# Nanobody substitutions against a nucleotidyltransferase-domain protein, mutant by mutant

The target is the polymerase nucleotidyl transferase domain-containing protein from *Micromonospora* sp. TSRI0369, and the binder is a nanobody. Both chains are numbered sequentially as shown.

Target: MTISGMKRQRAALLVEQFLERLDQLQDEWPLRLVTEVCVFGSFARGAPEPADVDLDIEFDGTDWQFASERAQALSAGRDPHGDLRRPLVGRTRGCQLVYNMRARADFDLTLL

Starting binder: EVQLVESGGGLVQAGGSLRLSCVASGIRIKGFPMAWYRQPPGNERDWVATIHSGKTDYADSVKGRFTVSRDNAKNTLYLQMNSLEPEDTATYYCWDPDLQIWGQGTLVTVSS

Structure prediction before any mutation:
């Protein structure tokens, strides 16, 4: 069996960098819409070498401007959450993001 | 298990109508953005319609002919397609942009 994940110390650094960027930008559009961030998956369960860091970004989905921007991105074949993702993870590999999963998921998420 | 399953595709003559269904299981669709895409044979997947926050939006090529709606009690997204043209021939997919999940698709063939 070949271990293909990242070391847990690297995964923890990715989470720290994510949270630092969020703290620096959370008063600015559109990151000010973010209300919570959760982790899940193997990192959240304590794996020593998780394959990636799974993050759930909770944001105010009722905001009309961002809903319109997300719809426009979808029509252009672009990532509808790119304005949330790019400032937080940029081109860093190892993070897998989903959005507004907490109310919909039937499994545990860990609030950060 | 979270999944989206499309149905209702088939062979129809130009000028005809079809209604596609996308049944969601394992997650609630009420109040969240949902979209329809289509992939014509040999081509890339194109945006068709979006429903979010009580509003709908459509690609120019289908505006006035297609209507997206949902039935929250059945956890089902619909695409009503009227005045079908041969250029509407494609595999139609529903998409949950927040969870980044696609259905398996349903084939629509419009004959002249």
């Amino acid at each position: 069996m070949t271990i293909s994940g990242m070391k847990r110390q690297r995964a923890a650094l990715l989470v720290e960098q994510f949270l630092e960027r969020l703290d620096q930008l959370q008063d600015e559009w559109p990151l000010r819409l973010v209300t919570e961030v959760c982790v899940f998956g193997s990192f959240a369960r304590g794996a020593p070498e998780p394959a990636d860091v799974d993050l759930d970004i909770e944001f105010d989905g009722t905001d009309w401007q961002f809903a319109s921007e997300r719809a426009q991105a979808l029509s252009a074949g672009r990532d509808p959450h790119g304005d949330l993702r790019r400032p937080l993870v940029g081109r860093t590999r190892g993070c897998q993001l989903v959005y507004n999963m907490r109310a919909r998921a039937d499994f545990d998420l860990t609030l950060l | 298990e979270v999944q989206l399953v499309e149905s209702g595709g088939g062979l129809v003559q130009a000028g005809g109508s079809l209604r596609l269904s996308c049944v969601a299981s394992g997650i609630r669709i009420k109040g969240f953005p949902m979209a329809w895409y289509r992939q014509p044979p040999g081509n890339e997947r194109d945006w068709v319609a979006t429903i979010h926050s009580g509003k709908t939006d459509y690609a120019d090529s289908v505006k006035g002919r297609f209507t997206v709606s949902r039935d929250n009690a059945k956890n089902t997204l619909y695409l009503q397609m009227n005045s079908l043209e041969p250029e509407d021939t494609a595999t139609y997919y529903c998409w949950d942009p927040d969870l980044q999940i696609w259905g398996q698709g349903t084939l629509v063939t419009v004959s002249s």

All the structures and binding verdicts below were computed, not measured at the bench.

## 1. I27M

The first mutant carried one substitution in CDR1, I27M. Its predicted binding was about on par with the starting design, so the starting design stayed the incumbent. I27 rested against the target's R104, and M27 did the same. Both side chains are hydrophobic and of similar bulk, which probably explains why the swap made so little difference.

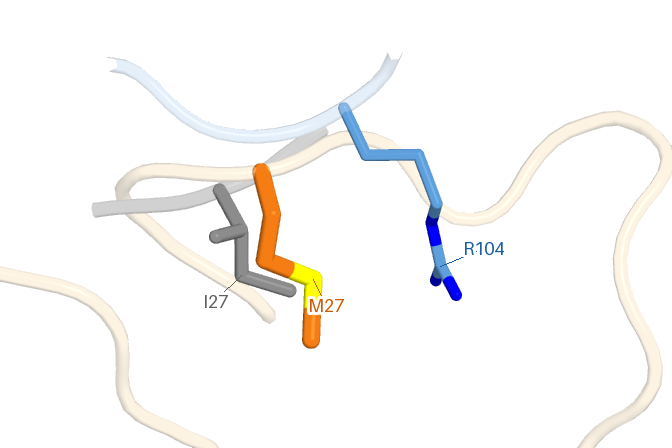
Close-up of I27M beside the target's R104, with the old side chain in gray, the new one in orange and the target in blue. These views use one predicted model apiece and draw its polar contacts as dashes; the discussion ignores those that don't recur across predictions.

## 2. L99E and Q100V

This mutant changed two neighbors in CDR3, L99E and Q100V. With both in place, the target was predicted to be engaged worse than by the incumbent, which was kept. L99 had been lying against the target's M101 and R104, while Q100 only grazed L97 and Y99. The model gave no trustworthy placement for the new side chains, so their contacts are unknown. Swapping a greasy leucine for a charged glutamate probably cost the contact with M101, but the pair was tested together and the blame can't be divided.

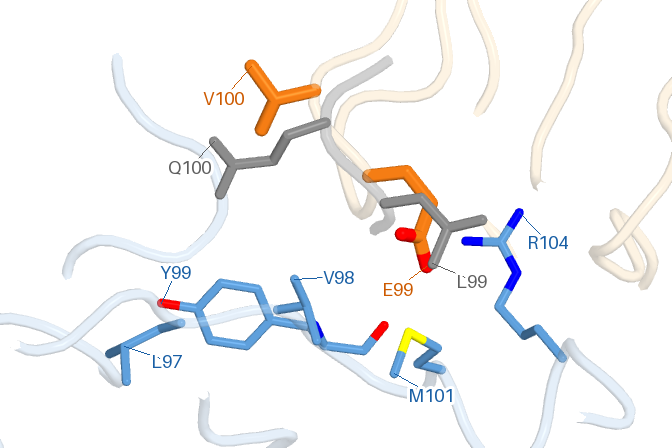
Close-up of L99E and Q100V, with the target's L97, V98, Y99, M101 and R104.

## 3. K55L and D98M

Here K55L in CDR2 was combined with D98M in CDR3. The double mutant was predicted to grip the target worse than the incumbent and was dropped. K55 had made only a glancing contact with the target's W64. D98 was far busier: it formed a salt bridge with R70, a hydrogen bond to H81 and a backbone-to-backbone hydrogen bond with Y99, and it also packed against H81 and Y99. Methionine has no charge to offer R70, a likely reason for the loss, though K55L may have contributed. The new interface was not modelled with confidence.

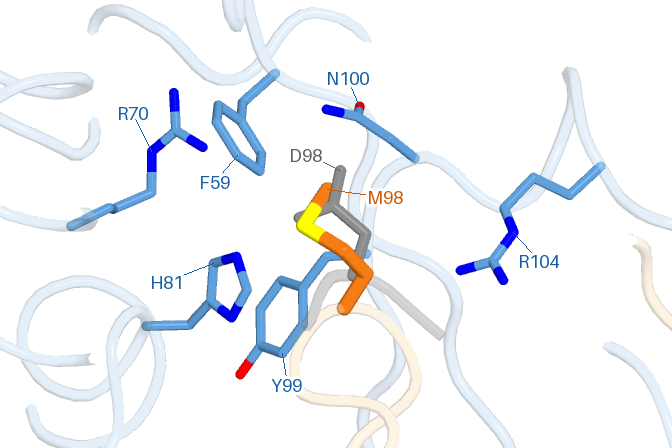
Close-up of D98M, with the target's F59, R70, H81, Y99, N100 and R104.

## 4. P33R

P33R was a single substitution in CDR1. For this mutant, the predicted strength of binding shrank, and the incumbent stayed. P33 had sat at the edge of the interface, just brushing the target's R70. An arginine there brings a second positive charge close to R70, so repulsion is a reasonable suspect. It remains an inference, because no reliable pose came with the mutant.

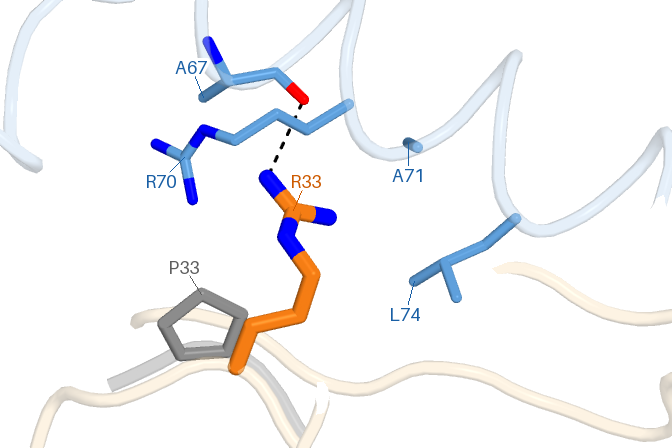
Close-up of P33R, with the target's A67, R70, A71 and L74.

## 5. F32V and D98L

F32V in CDR1 and D98L in CDR3 went in together. When they were introduced into the incumbent, predicted binding declined, so neither was kept. F32 had packed on the target's R104, and D98 still had its full set of contacts with R70, H81 and Y99. Leucine, like the methionine tried earlier, can't replace the aspartate's charge, and that probably hurt. The smaller valine may have hurt too. This test doesn't separate them, and the model was unsure where either new side chain went.

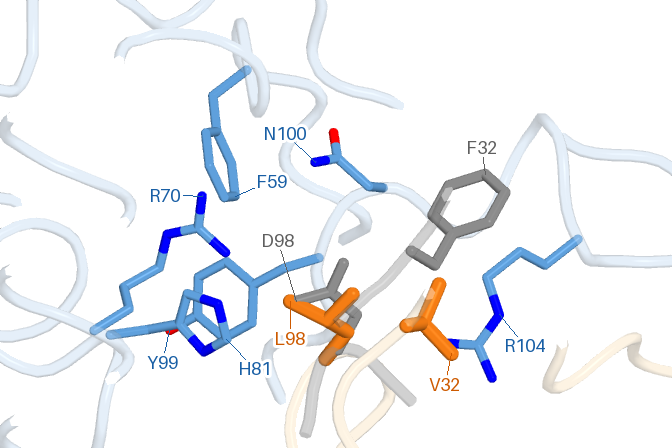
Close-up of F32V and D98L, with the target's F59, R70, H81, Y99, N100 and R104.

## 6. H52Y and D96Q

This mutant paired H52Y in CDR2 with D96Q in CDR3. The binder was predicted to be looser than the incumbent, which was retained. H52 had packed on the target's A67 and A71, and D96 had formed a salt bridge with R104. Glutamine is close to aspartate in character but neutral, so the salt bridge could not survive, and this is the likeliest cost. What tyrosine did at 52 can't be read from this result, since the predicted pose was not dependable.

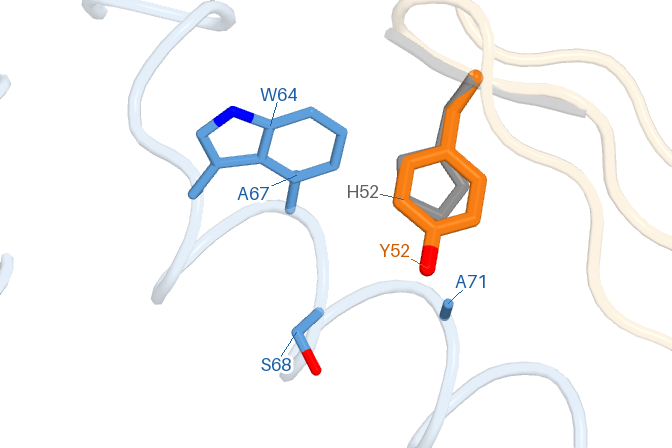
Close-up of H52Y, with the variant laid onto the earlier design's pose, beside the target's W64, A67, S68 and A71.

## 7. S53Y and W95T

S53Y in CDR2 was combined with W95T in CDR3. With these in place, the target was predicted to be engaged worse than by the incumbent, and both were discarded. S53 had no lasting contact with the target, and W95 only skimmed L74. Those modest starting contacts don't explain the drop, and the mutant's own interface was too uncertain to help.

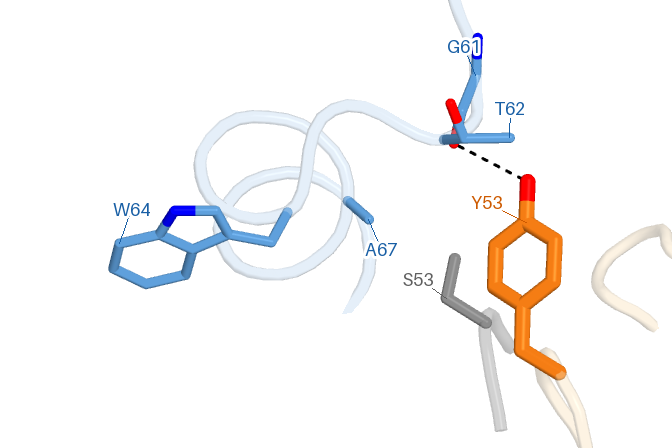
Close-up of S53Y, with the target's G61, T62, W64 and A67.

## 8. D57F

D57F was a single substitution in CDR2. The mutant was predicted to grip the target better than the incumbent, and it became the new incumbent. D57 had no steady contact with the target, whereas F57 packed on S75. The gain plausibly came from a large hydrophobic ring covering surface that the small, charged aspartate had left alone. Because nothing else changed, the predicted improvement belongs to this substitution.

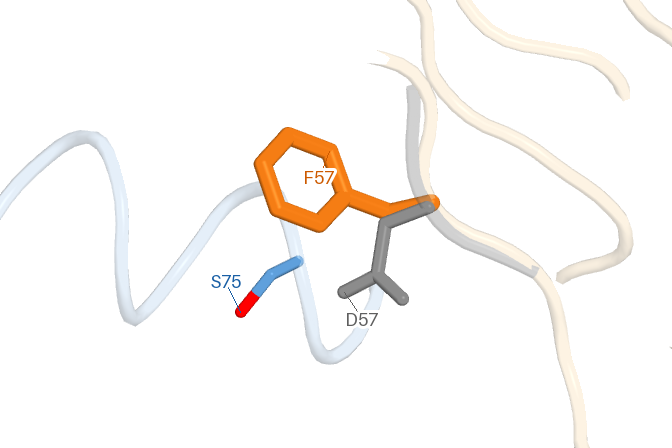
Close-up of D57F beside the target's S75, with the old binder laid onto the new pose.

## 9. R28N and H52M

R28N in CDR1 and H52M in CDR2 were added to the D57F design. For this mutant, the predicted strength of binding grew by a large margin, and both substitutions were carried forward. R28's side chain had hydrogen-bonded to the backbone of the target's A103. N28's side chain bonded to the backbone of both A103 and R104, and the binder's own backbone bonds to R104 remained. At 52, the contacts moved from A71 and L74 to A67, R70 and A71.

There were knock-on changes: I27 reached F107, W47 reached L74 and F57 reached A71, while P33 lost L74 and D98 no longer packed on H81. Removing a positive charge next to R104 may have helped, but the two substitutions were never tested apart.

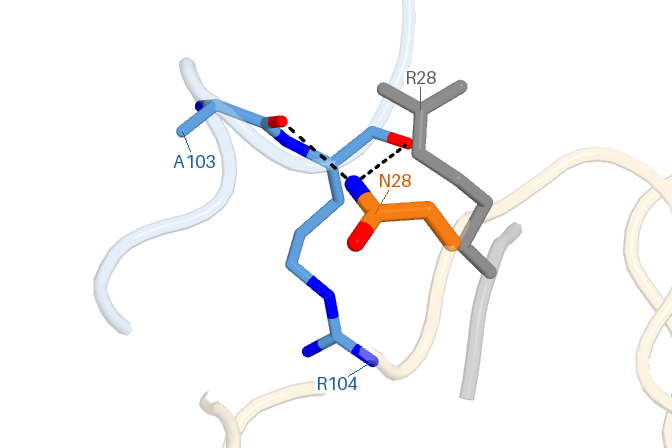
Close-up of R28N, with the target's A103 and R104.

## 10. D96Y and D98I

Both CDR3 aspartates were replaced here, with D96Y and D98I. When these went into the incumbent, predicted binding declined sharply, and the incumbent was kept. D96 had held its salt bridge with the target's R104. D98 had hydrogen-bonded to H81, with a backbone-to-backbone bond to Y99 and packing on Y99. Neither replacement carries a negative charge, so losing the R104 salt bridge probably accounts for part of the fall. The new contacts could not be placed reliably.

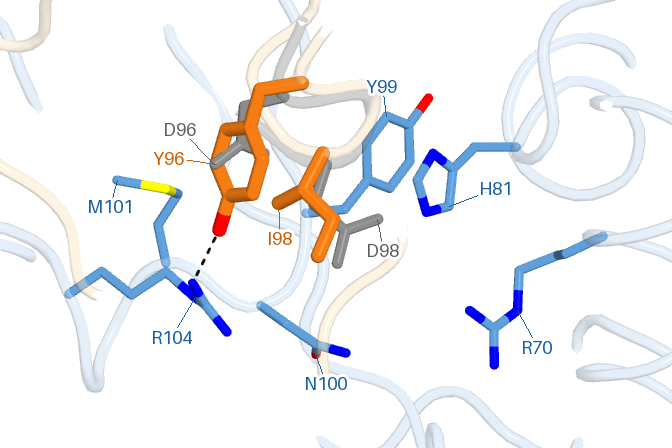
Close-up of D96Y and D98I, with the target's R70, H81, Y99, N100, M101 and R104.

## 11. F32L and L99Y

F32L in CDR1 was paired with L99Y in CDR3. The mutant was predicted to be much looser than the incumbent and went no further. L32 still packed on the target's R104, as F32 had. Y99 in the binder kept M101 and picked up V98 and F107, but let go of R104. Elsewhere, I27 lost F107 and W47 lost L74. Tyrosine is bulkier than leucine, so it may have crowded its surroundings, though F32L could share the responsibility.

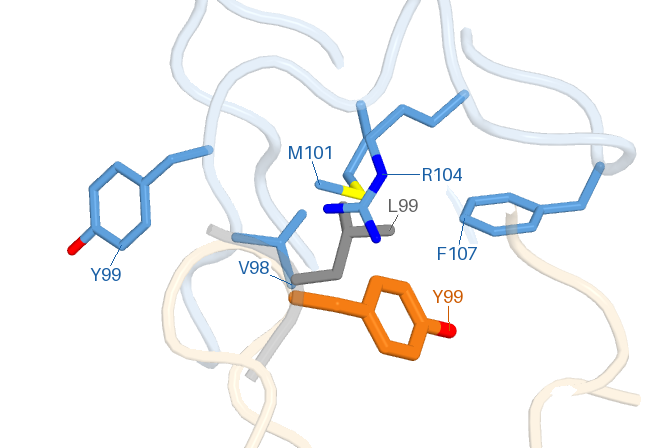
Close-up of L99Y, with the target's V98, Y99, M101, R104 and F107.

## 12. M52Y and P97T

M52Y in CDR2 came with P97T in CDR3. With both in place, the target was predicted to be engaged worse than by the incumbent, which stayed. M52 had packed on the target's A67, R70 and A71. Y52 gained a hydrogen bond to R70 and packed on L74, but gave up the two alanines. T97 kept L74 and added P80. P33 also touched L74, while W47 slid from L74 to A76 and G77, and F57 lost A71. The new hydrogen bond apparently did not make up for the hydrophobic contact lost, although P97T clouds that reading.

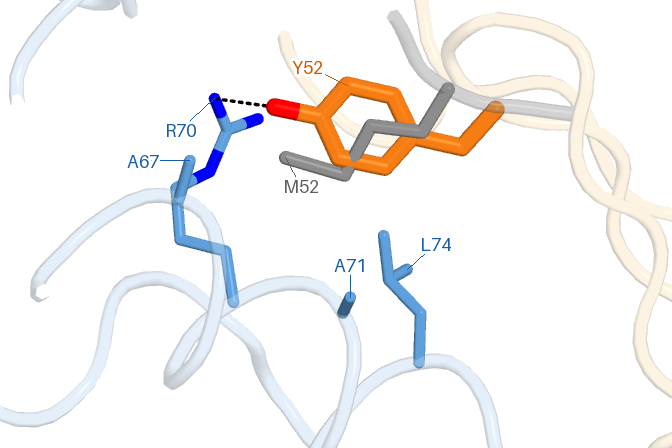
Close-up of M52Y, with the target's A67, R70, A71 and L74.

## 13. P33F and K55Y

P33F in CDR1 and K55Y in CDR2 were tested together. This mutant was predicted to grip the target better than the incumbent and replaced it. P33 had only grazed the target's R70 and L74, but F33 packed firmly on R70, L74, P80 and H81. K55 had no steady contact, while Y55 packed on W64 and A67, and its side chain hydrogen-bonded to the backbone of T62. F57 also gained A67 and S68, at the price of V2's contact with F107 and P97's with L74. Two aromatic rings in place of lightly used positions probably explain the gain, but their shares are unknown.

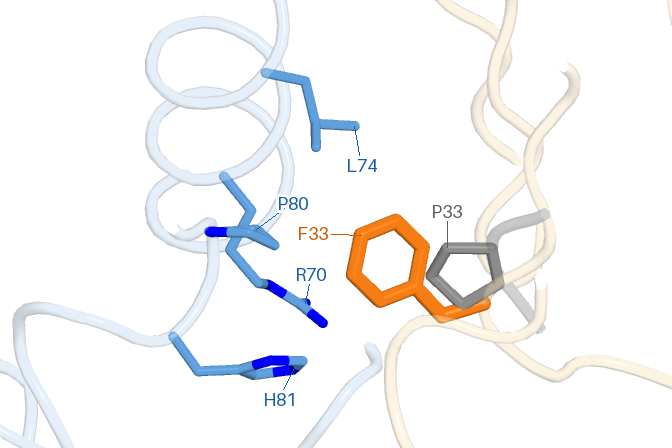
Close-up of P33F, with the target's R70, L74, P80 and H81.

## 14. M52V

M52V was a single substitution in CDR2. For this mutant, the predicted strength of binding held at about the incumbent's level, so methionine was retained. V52 kept the target's A67 but lost R70 and A71. W95 gained L74 while T50 lost it. Valine is shorter yet still hydrophobic, which may be why the loss of reach cost so little.

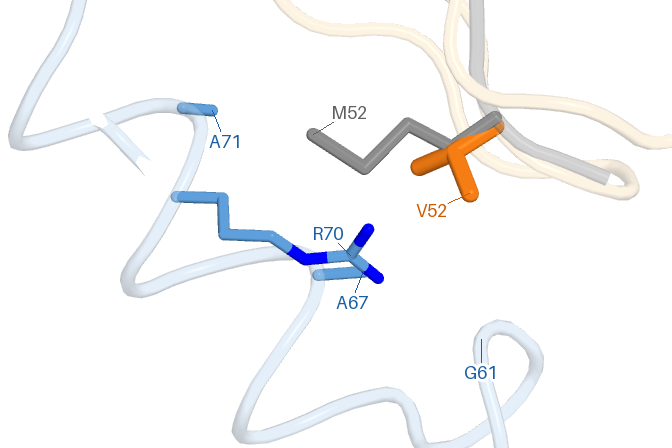
Close-up of M52V, with the target's G61, A67, R70 and A71.

## 15. G54D and Q100N

G54D in CDR2 was joined by Q100N in CDR3. When both were introduced, predicted binding improved, and the mutant became the incumbent. The contacts don't say why. Neither G54 nor D54 held any steady contact with the target, and Q100's faint touch on L97 disappeared with N100. Any benefit must be indirect or invisible in this view, and it can't be assigned to either substitution.

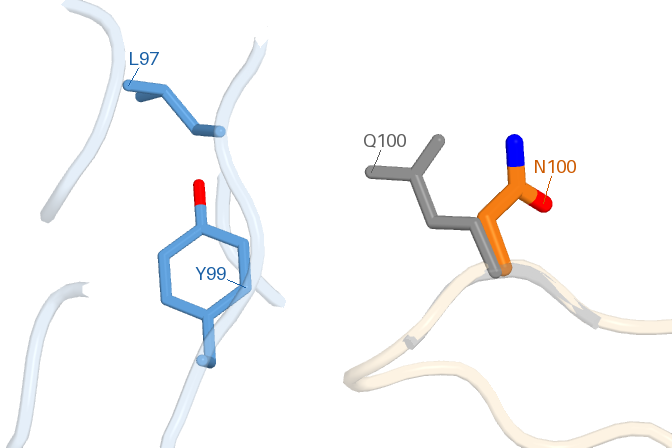
Close-up of Q100N, with the target's L97 and Y99.

## 16. S53G and F57L

The last mutant combined S53G and F57L, both in CDR2. It was predicted to be far looser than the incumbent, which was kept. S53 had only brushed the target's T62, and G53 had no steady contact. F57 had packed on W64, A67, S68 and A71, while L57 kept A71 alone. F33 also lost H81, M52 lost R70, and Y55 lost its hydrogen bond to the backbone of T62, against small gains around A71 and L74. Leucine lacks the breadth of an aromatic ring, the likeliest reason for the loss, with S53G as a possible accomplice.

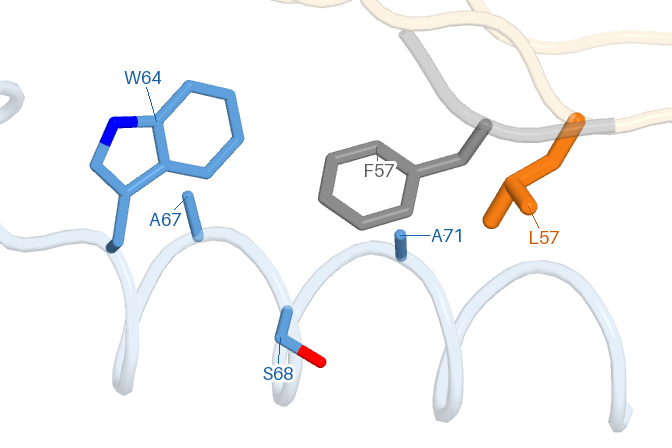
Close-up of F57L, with the target's W64, A67, S68 and A71.

## The final design

The best design overall was the mutant from section 15, which carries R28N, P33F, H52M, G54D, K55Y, D57F and Q100N. It was predicted to bind far better than the starting design, with a confidently modelled interface.

Final binder: EVQLVESGGGLVQAGGSLRLSCVASGINIKGFFMAWYRQPPGNERDWVATIMSDYTFYADSVKGRFTVSRDNAKNTLYLQMNSLEPEDTATYYCWDPDLNIWGQGTLVTVSS

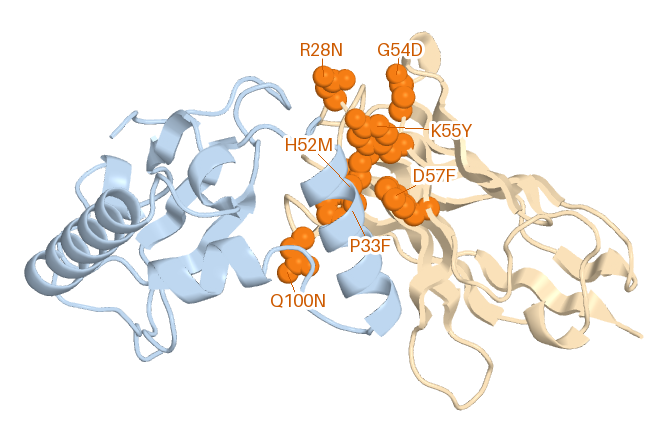
The whole final complex, with the target in pale blue, the binder in pale orange and the side chains that differ from the start as orange spheres.

## What this target wants from a binder

The predictions favor a broad hydrophobic surface in CDR1 and CDR2, set beside acidic residues in CDR3.

Position 57 has the clearest case. Phenylalanine helped on its own, and it ended up covering the target's W64, A67, S68 and A71. Leucine there came with a large loss, though S53G was present too. Aromatics at 33 and 55 also look favorable, as a pair. Arginine at 33, next to the target's R70, is best avoided.

Position 52 seems to want a hydrophobic side chain without a ring: methionine and valine were about equal, while both tyrosine mutants did worse, each alongside another change. At 28, asparagine was part of the largest gain, keeping the hydrogen bonds to A103 and R104 without arginine's charge.

In CDR3, the predictions favor keeping D96 for its salt bridge with R104 and D98 for its bonds to H81 and Y99. Every replacement at either position lost, although always in company. Leucine at 99 and phenylalanine at 32 also look worth keeping, with the same caveat. Position 27 tolerated methionine. The G54D and Q100N pair is worth retaining, but it offers no contact-based rule to carry elsewhere.